The starting design is a 63-residue minibinder modelled against a DUF35 domain-containing protein from Pseudomonadota. Its second strand pairs with a target strand, its first helix rests on the neighbouring sheet, and the following loop reaches surrounding helices and loops. All structures and binding effects here are computed and would need testing in the laboratory.

Target: MPQIDPDHQEWWAGLRRHEVLVQECPRCSALIFPPQPTCPHCRCLERGWRKSSGRGKVYSWIVVRRPSHPWFADKVPYPVVVVEMEEGFRVVGSIDCRLEELREGLAVEAGFEDIDEQVTLLRFRVAE

Starting design: GRFFLRFDIDDFIIEFHGPKSLEKAIELAEEFLEQFNYQYYYYPDPGFAAVLSKIVEELRKRQ

Modelled complex:
Amino acid sequence: MPQIDPDHQEWWAGLRRHEVLVQECPRCSALIFPPQPTCPHCRCLERGWRKSSGRGKVYSWIVVRRPSHPWFADKVPYPVVVVEMEEGFRVVGSIDCRLEELREGLAVEAGFEDIDEQVTLLRFRVAE
Amino acid sequence: GRFFLRFDIDDFIIEFHGPKSLEKAIELAEEFLEQFNYQYYYYPDPGFAAVLSKIVEELRKRQ
């Protein structure tokens, strides 16, 4: 497990519980992702966390057609999506769908892939 | 037809889908880079962050 700051630890711990957590400013209630050391709206140094519904829509995506590492040679082509979560923040993650299904506004929901005891990955799926 | 940008850099071939302008493509590439650096385990392919940085640089030169 990598050495990361407490905000990173909260995010990954949330994924292990099959939750998508987003930082929430306790002073102004702004939702912030990725976590920041201060609230961009009011400069609050306090940190809160809120559980997202896990629902969102595809904002944009990339397709990796040729990876650098040979481990991924048989995984390509694979997409990585930016999802606009319904709460109003954006999250990058993998997605379980065919490339042909991807479009701006595609409704998706968070899924979770348990790799081992320490690591769970966020993996979106089509919500309909 | 959808608009997309394709990059062939450091053995990667990567397509960016969704942006409708160069400015939006830069925003997208920067967002991926920022979230990748935070969420390293999403993208276990070594060199991915470096390629994203090069893509941002390339896109800014086109402005």

Each round changes the parent, the best design so far, and is compared with it.

## Round 1

Binder Glu34, in the first helix, touches target Pro34, and loop residue Tyr42 touches target Trp12 and Leu121. What do Glu34→Met and Tyr42→His do together?

Result: The ranking is about the same, and the parent stays. Met34 keeps the proline contact while His42 only grazes Trp12, suggesting that the tyrosine's packing is dispensable here.

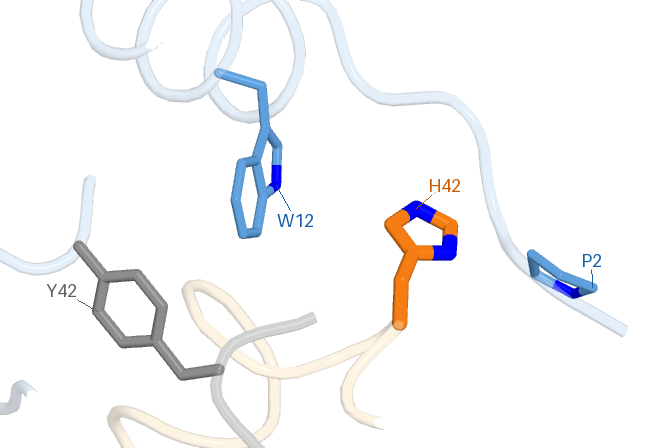
Tyr42→His near target Pro2 and Trp12, with the old binder overlaid on the new pose (old side chain gray, new orange, target residues blue). These views use one predicted model apiece and draw its polar contacts as dashes; the text goes by what most predictions agree on, which may be fewer bonds.

## Round 2

On the pairing strand, binder Phe12 lies against target Pro67 and Ser68. How does Phe12→Met fare?

Result: Predicted affinity is higher, making this the parent. Met12 keeps both contacts, while binder Tyr41 leaves target Pro2. A flexible hydrophobic chain may fit this loop better than a rigid ring.

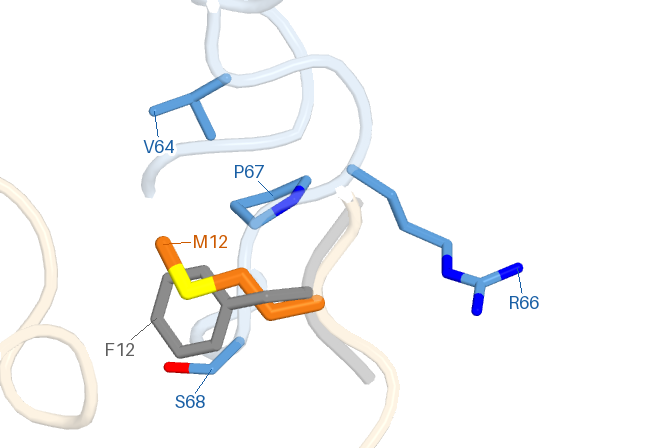
Phe12→Met beside target Val64, Arg66, Pro67 and Ser68.

## Round 3

Binder Ile13 pairs with target Arg65 and Arg66, while helix residue Phe32 covers target Trp61, Ile62, Val80, Val82 and Val92. What follows from Ile13→Leu with Phe32→Ile?

Result: The design ranks higher, and both changes carry forward. Leu13 preserves the pairing, Ile32 retains Ile62, Val82 and Val92, and binder Leu28 gains target Val82. A smaller side chain may seat the helix better, but neither change is isolated.

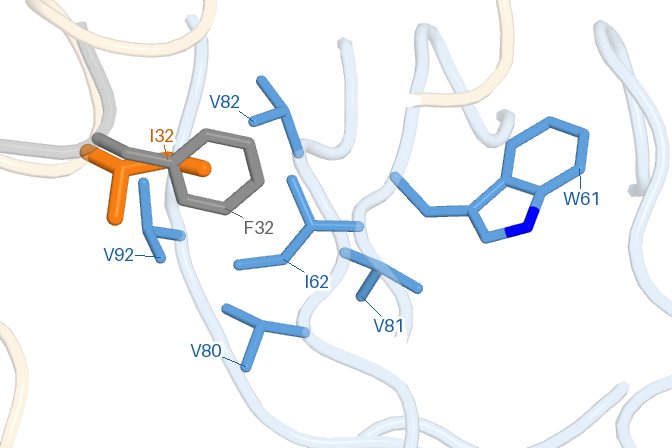
Phe32→Ile among target Trp61, Ile62, Val80, Val81, Val82 and Val92.

## Round 4

Just past the pairing strand, binder Gly18 brushes target Ser60 and Glu104. Does Gly18→Ala matter?

Result: It is predicted to be harmless but is not kept. Alanine rests against target Ser60 and Trp61, apparently adding too little to count.

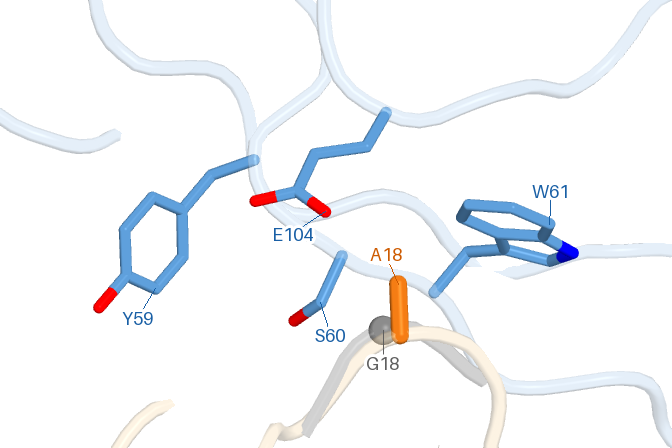
Gly18→Ala near target Tyr59, Ser60, Trp61 and Glu104.

## Round 5

Binder Met12 now touches target Val64, Pro67 and Ser68, and Leu13 pairs with target Arg65 and Arg66. What happens with Met12→Glu and Leu13→Glu?

Result: Predicted affinity is much lower, so the parent stands. Glu12 hydrogen-bonds to Ser68 but leaves Val64; Glu13 forms a salt bridge with Arg66 but loses its backbone bond there. The new polar contacts probably cannot repay the lost packing and pairing, though either change could be responsible.

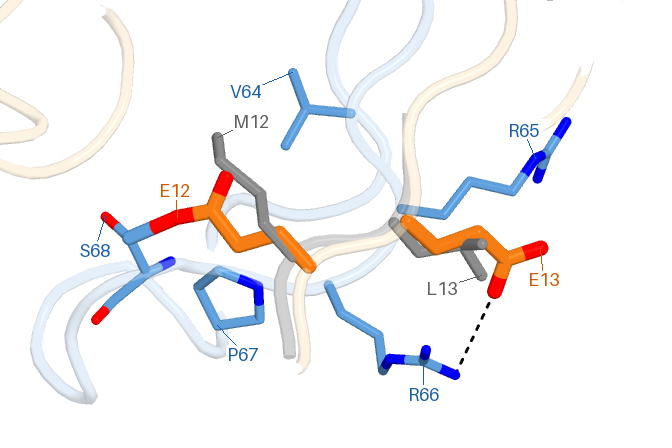
Met12→Glu and Leu13→Glu along target Val64, Arg65, Arg66, Pro67 and Ser68.

## Round 6

Binder Phe16, on the pairing strand, sits against target Ile62. What is the effect of Phe16→Met?

Result: The design ranks level with the parent, which stays. Methionine also reaches Ile62, so hydrophobic contact without a ring seems sufficient.

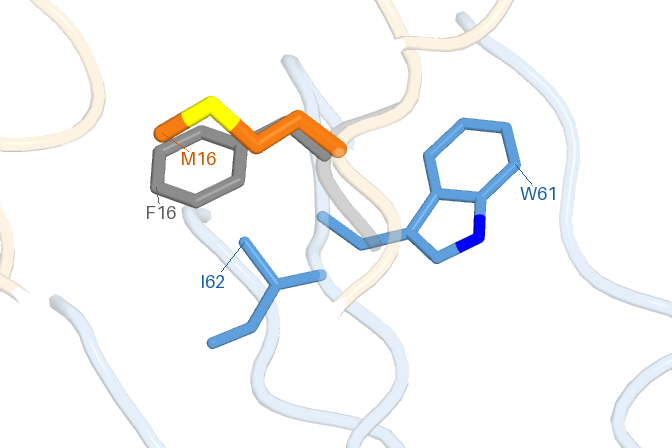
Phe16→Met beside target Trp61 and Ile62.

## Round 7

Binder loop residue Tyr43 leans on target Tyr78 and hydrogen-bonds to it. Where does Tyr43→Val lead?

Result: The change is predicted to be helpful and joins the parent. Valine has only light contact with Tyr78, but binder Ile14 and Phe48 gain target Val64, and binder Pro46 shifts from target His69 to Phe72. Removing the ring may let these neighbours settle.

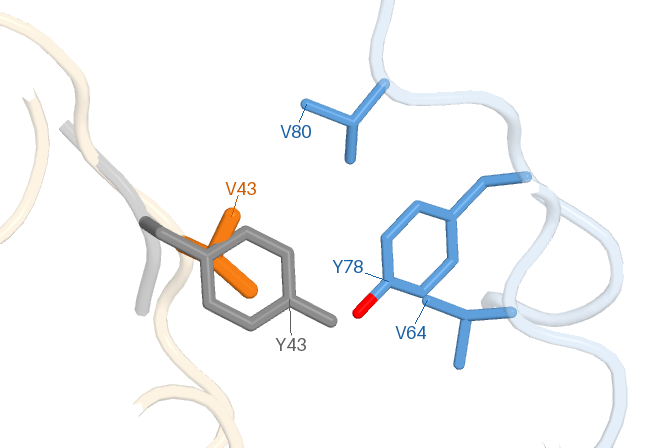
Tyr43→Val near target Val64, Tyr78 and Val80.

## Round 8

In the same loop, binder Tyr41 now covers target Val80, Val92 and Gly93. How does Tyr41→Val compare?

Result: Predicted affinity holds steady, and tyrosine stays. Valine loses Val80 but keeps Val92 and Gly93, which may be enough.

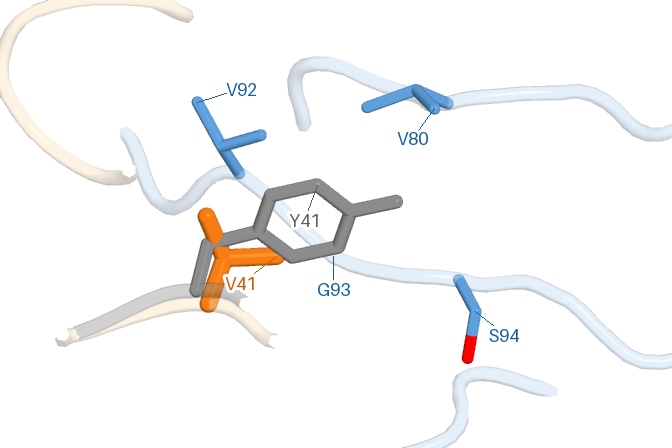
Tyr41→Val near target Val80, Val92, Gly93 and Ser94.

## Round 9

Binder loop residue Gln39 touches target Gln3, and its backbone hydrogen-bonds to target Trp12. What does Gln39→Ser do?

Result: It is predicted to be neutral and is set aside. Serine loses Gln3 but keeps the backbone bond, suggesting that the side chain contributes little.

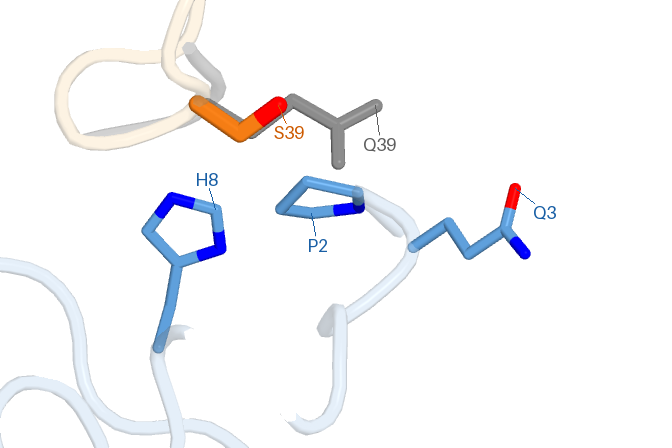
Gln39→Ser near target Pro2, Gln3 and His8.

## Round 10

Binder Glu15 pairs with target Val63 and forms a salt bridge with target Arg65. What comes of reversing its charge with Glu15→Arg?

Result: The ranking hardly moves, and the parent stays. Backbone pairing survives, although the new arginine sits near the like-charged Arg65. The pairing probably matters more than the salt bridge.

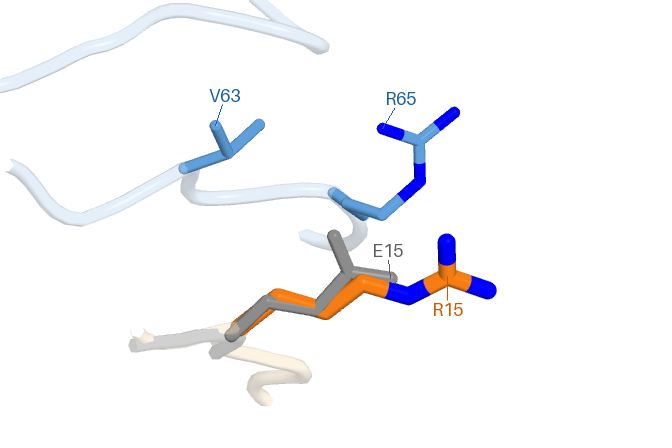
Glu15→Arg opposite target Val63 and Arg65.

## Round 11

Binder helix residue Gln35 touches target Phe33, Pro34, Val91 and Val92, and hydrogen-bonds to the backbone of target Arg90 and Val92. How does Gln35→Lys fare?

Result: Predicted affinity is similar, so glutamine remains. Lysine still touches Phe33 and Val92 and bonds to Arg90's backbone, perhaps substituting adequately.

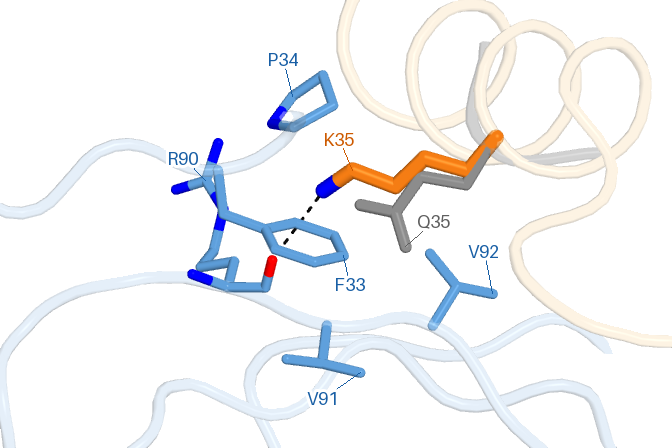
Gln35→Lys among target Phe33, Pro34, Arg90, Val91 and Val92.

## Round 12

Binder Met12 touches target Val64, Pro67 and Ser68, and helix residue Leu28 lies over target Ser60, Trp61, Ile62 and Val82. What follows from Met12→Ile with Leu28→Lys?

Result: The design ranks far lower and is dropped. No reliable bound arrangement emerges, so its contacts cannot be read. Burying lysine's charge on a hydrophobic patch is a plausible cause, but the branched Ile12 could also contribute.

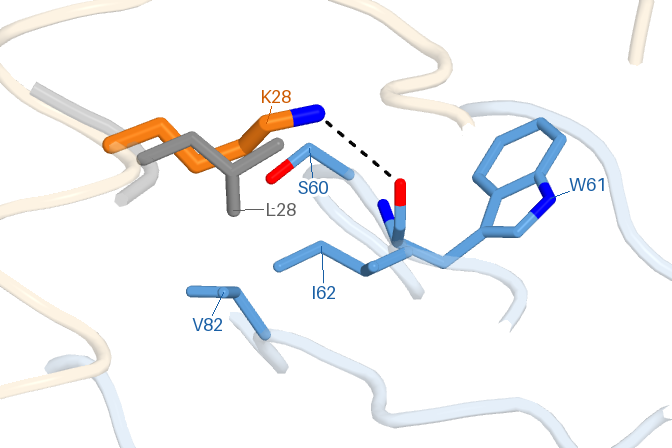
Leu28→Lys with target Ser60, Trp61, Ile62 and Val82.

## Round 13

Binder Gly18 still only brushes target Ser60 and Glu104. What about Gly18→Asn?

Result: The ranking is essentially unchanged, and glycine stays. Asparagine skims those residues and target Trp61. As with alanine, the position seems too peripheral to matter much.

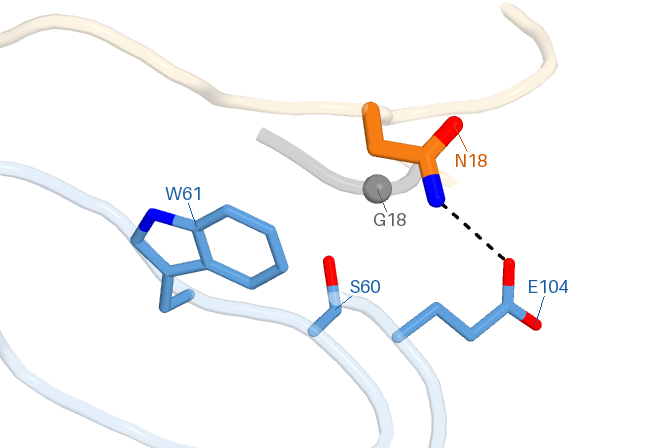
Gly18→Asn near target Ser60, Trp61 and Glu104.

## Round 14

Binder helix residue Glu31 forms a salt bridge with target Arg90. What is the effect of Glu31→Leu?

Result: It is predicted to be harmless, and the parent stands. Leucine lies against target Val82, Arg90 and Val92, so hydrophobic contact may offset the lost bridge.

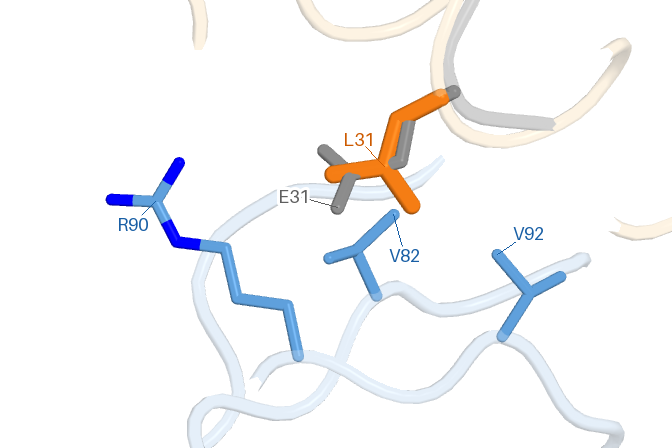
Glu31→Leu near target Val82, Arg90 and Val92.

## Round 15

Binder Gln35 reaches target Phe33, Pro34 and the strand from Arg90 to Val92. Does shortening it with Gln35→Asn matter?

Result: The design ranks alongside the parent and is not kept. Asparagine touches only Val92 and loses the hydrogen bonds. Taken with the lysine result, this suggests those bonds are not essential.

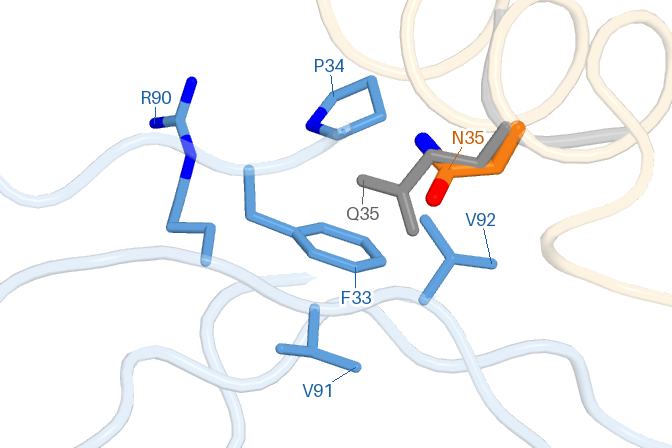
Gln35→Asn among target Phe33, Pro34, Arg90, Val91 and Val92.

## Round 16

Binder His17 pairs with target Trp61 and touches target Val63, while helix residue Lys24 grazes target Tyr59. What do His17→Phe and Lys24→Arg do?

Result: Predicted affinity is about equal, so neither carries forward. Phe17 reproduces histidine's contacts and Arg24 finds no lasting partner, which probably leaves the interface much as it was.

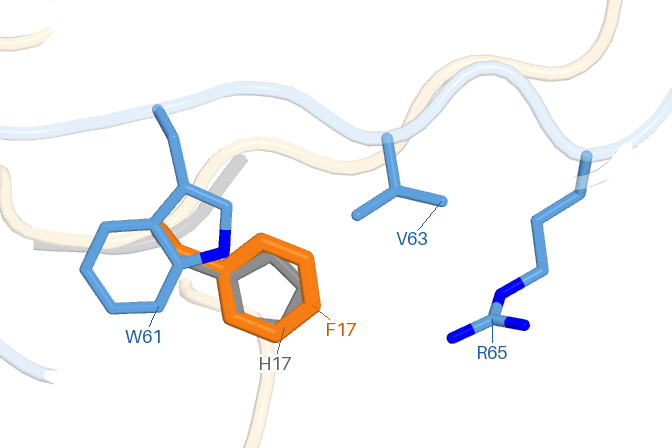
His17→Phe beside target Trp61, Val63 and Arg65.

## Round 17

The backbones of binder Asp11 and Tyr38 hydrogen-bond to target Arg66 and His8, respectively. Binder loop residue Asp45 bonds to target Ser68 and touches target Phe72. How do Asp11→Gly, Tyr38→Lys and Asp45→Val fare together?

Result: Predicted affinity is higher, and all three enter the parent. Gly11 keeps its backbone bond, Lys38 touches target Pro34, and Val45 meets target Pro67. Binder Asp10 and His17 gain backbone bonds to target Ser68 and Ser60, respectively. Glycine's flexibility or valine's hydrophobicity may help, but the credit cannot be divided.

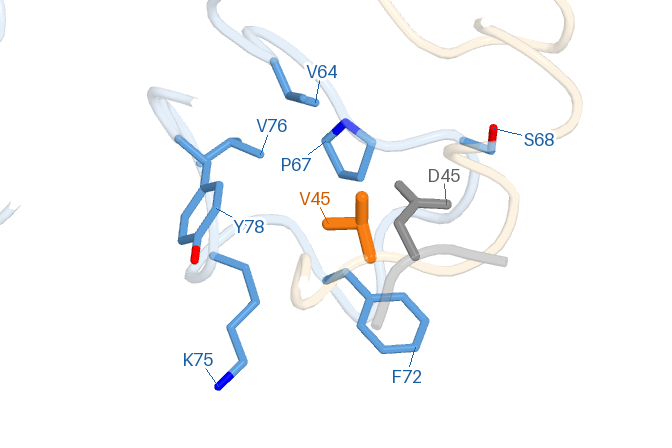
Asp45→Val near target Val64, Pro67, Ser68, Phe72, Lys75, Val76 and Tyr78.

## Round 18

Binder Glu31 still forms its salt bridge with target Arg90. What happens with Glu31→Ile?

Result: The ranking is comparable, and glutamate stays. Isoleucine touches target Val82 while binder Glu27 takes over the bridge. As with leucine, other contacts seem to compensate.

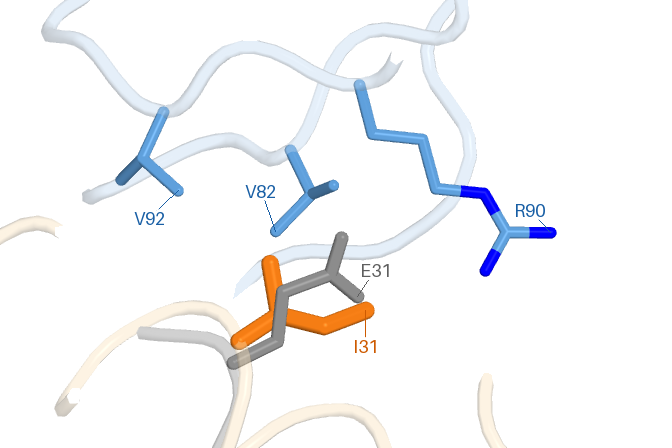
Glu31→Ile near target Val82, Arg90 and Val92.

## Round 19

Binder Leu52, in the second helix, has no consistent contact with the target. What does Leu52→Met do?

Result: The change is predicted to be neutral and is not adopted. Methionine just reaches target Ile62, probably too lightly to contribute.

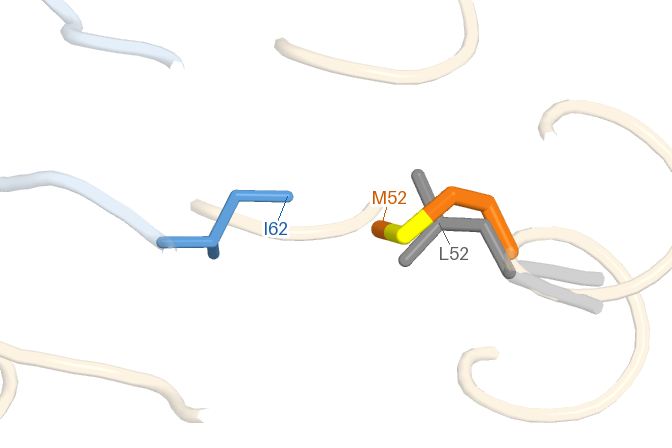
Leu52→Met near target Ile62.

## What the predictions favor

The best design comes from round 17. It ranks far higher than the start, has a confidently predicted interface, and carries Asp11→Gly, Phe12→Met, Ile13→Leu, Phe32→Ile, Tyr38→Lys, Tyr43→Val and Asp45→Val.

Final design: GRFFLRFDIDGMLIEFHGPKSLEKAIELAEEILEQFNKQYYYVPVPGFAAVLSKIVEELRKRQ

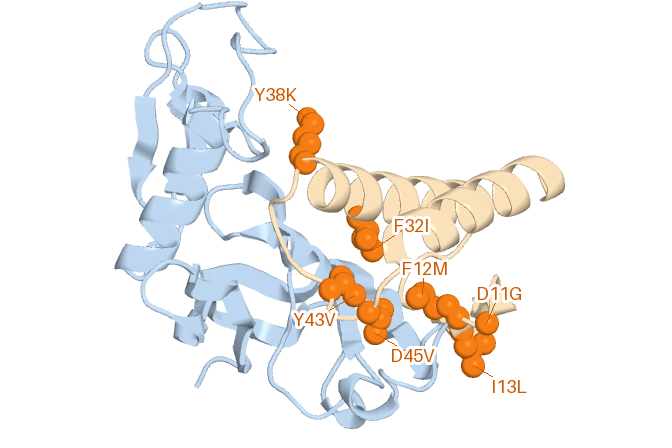
The final complex, with the target pale blue, the binder pale orange and side chains that differ from the start as orange spheres.

The predictions favor a binder strand that pairs through its backbone, at positions 13, 15 and 17, with the target strand from Trp61 to Arg66. Alongside it, binder Met12, Ile14, Phe16, Leu28, Ile32 and Phe48 cover a hydrophobic surface formed by target Ile62, Val64, Val82 and Val92. Bigger is not necessarily better: methionine outranks phenylalanine at binder position 12, and valine outranks tyrosine at 43, beside target Tyr78. Ile32 and Val45 fit this preference for modest nonpolar side chains, though each arrived with other changes.

Binder positions 18, 35 and 39 tolerate the substitutions tried, and neither Glu15 nor Glu31 needs to keep its salt bridge. The combinations to avoid are glutamates at both 12 and 13, and lysine at 28 with isoleucine at 12. Both suggest keeping charge off the hydrophobic contacts and leaving the strand pairing intact.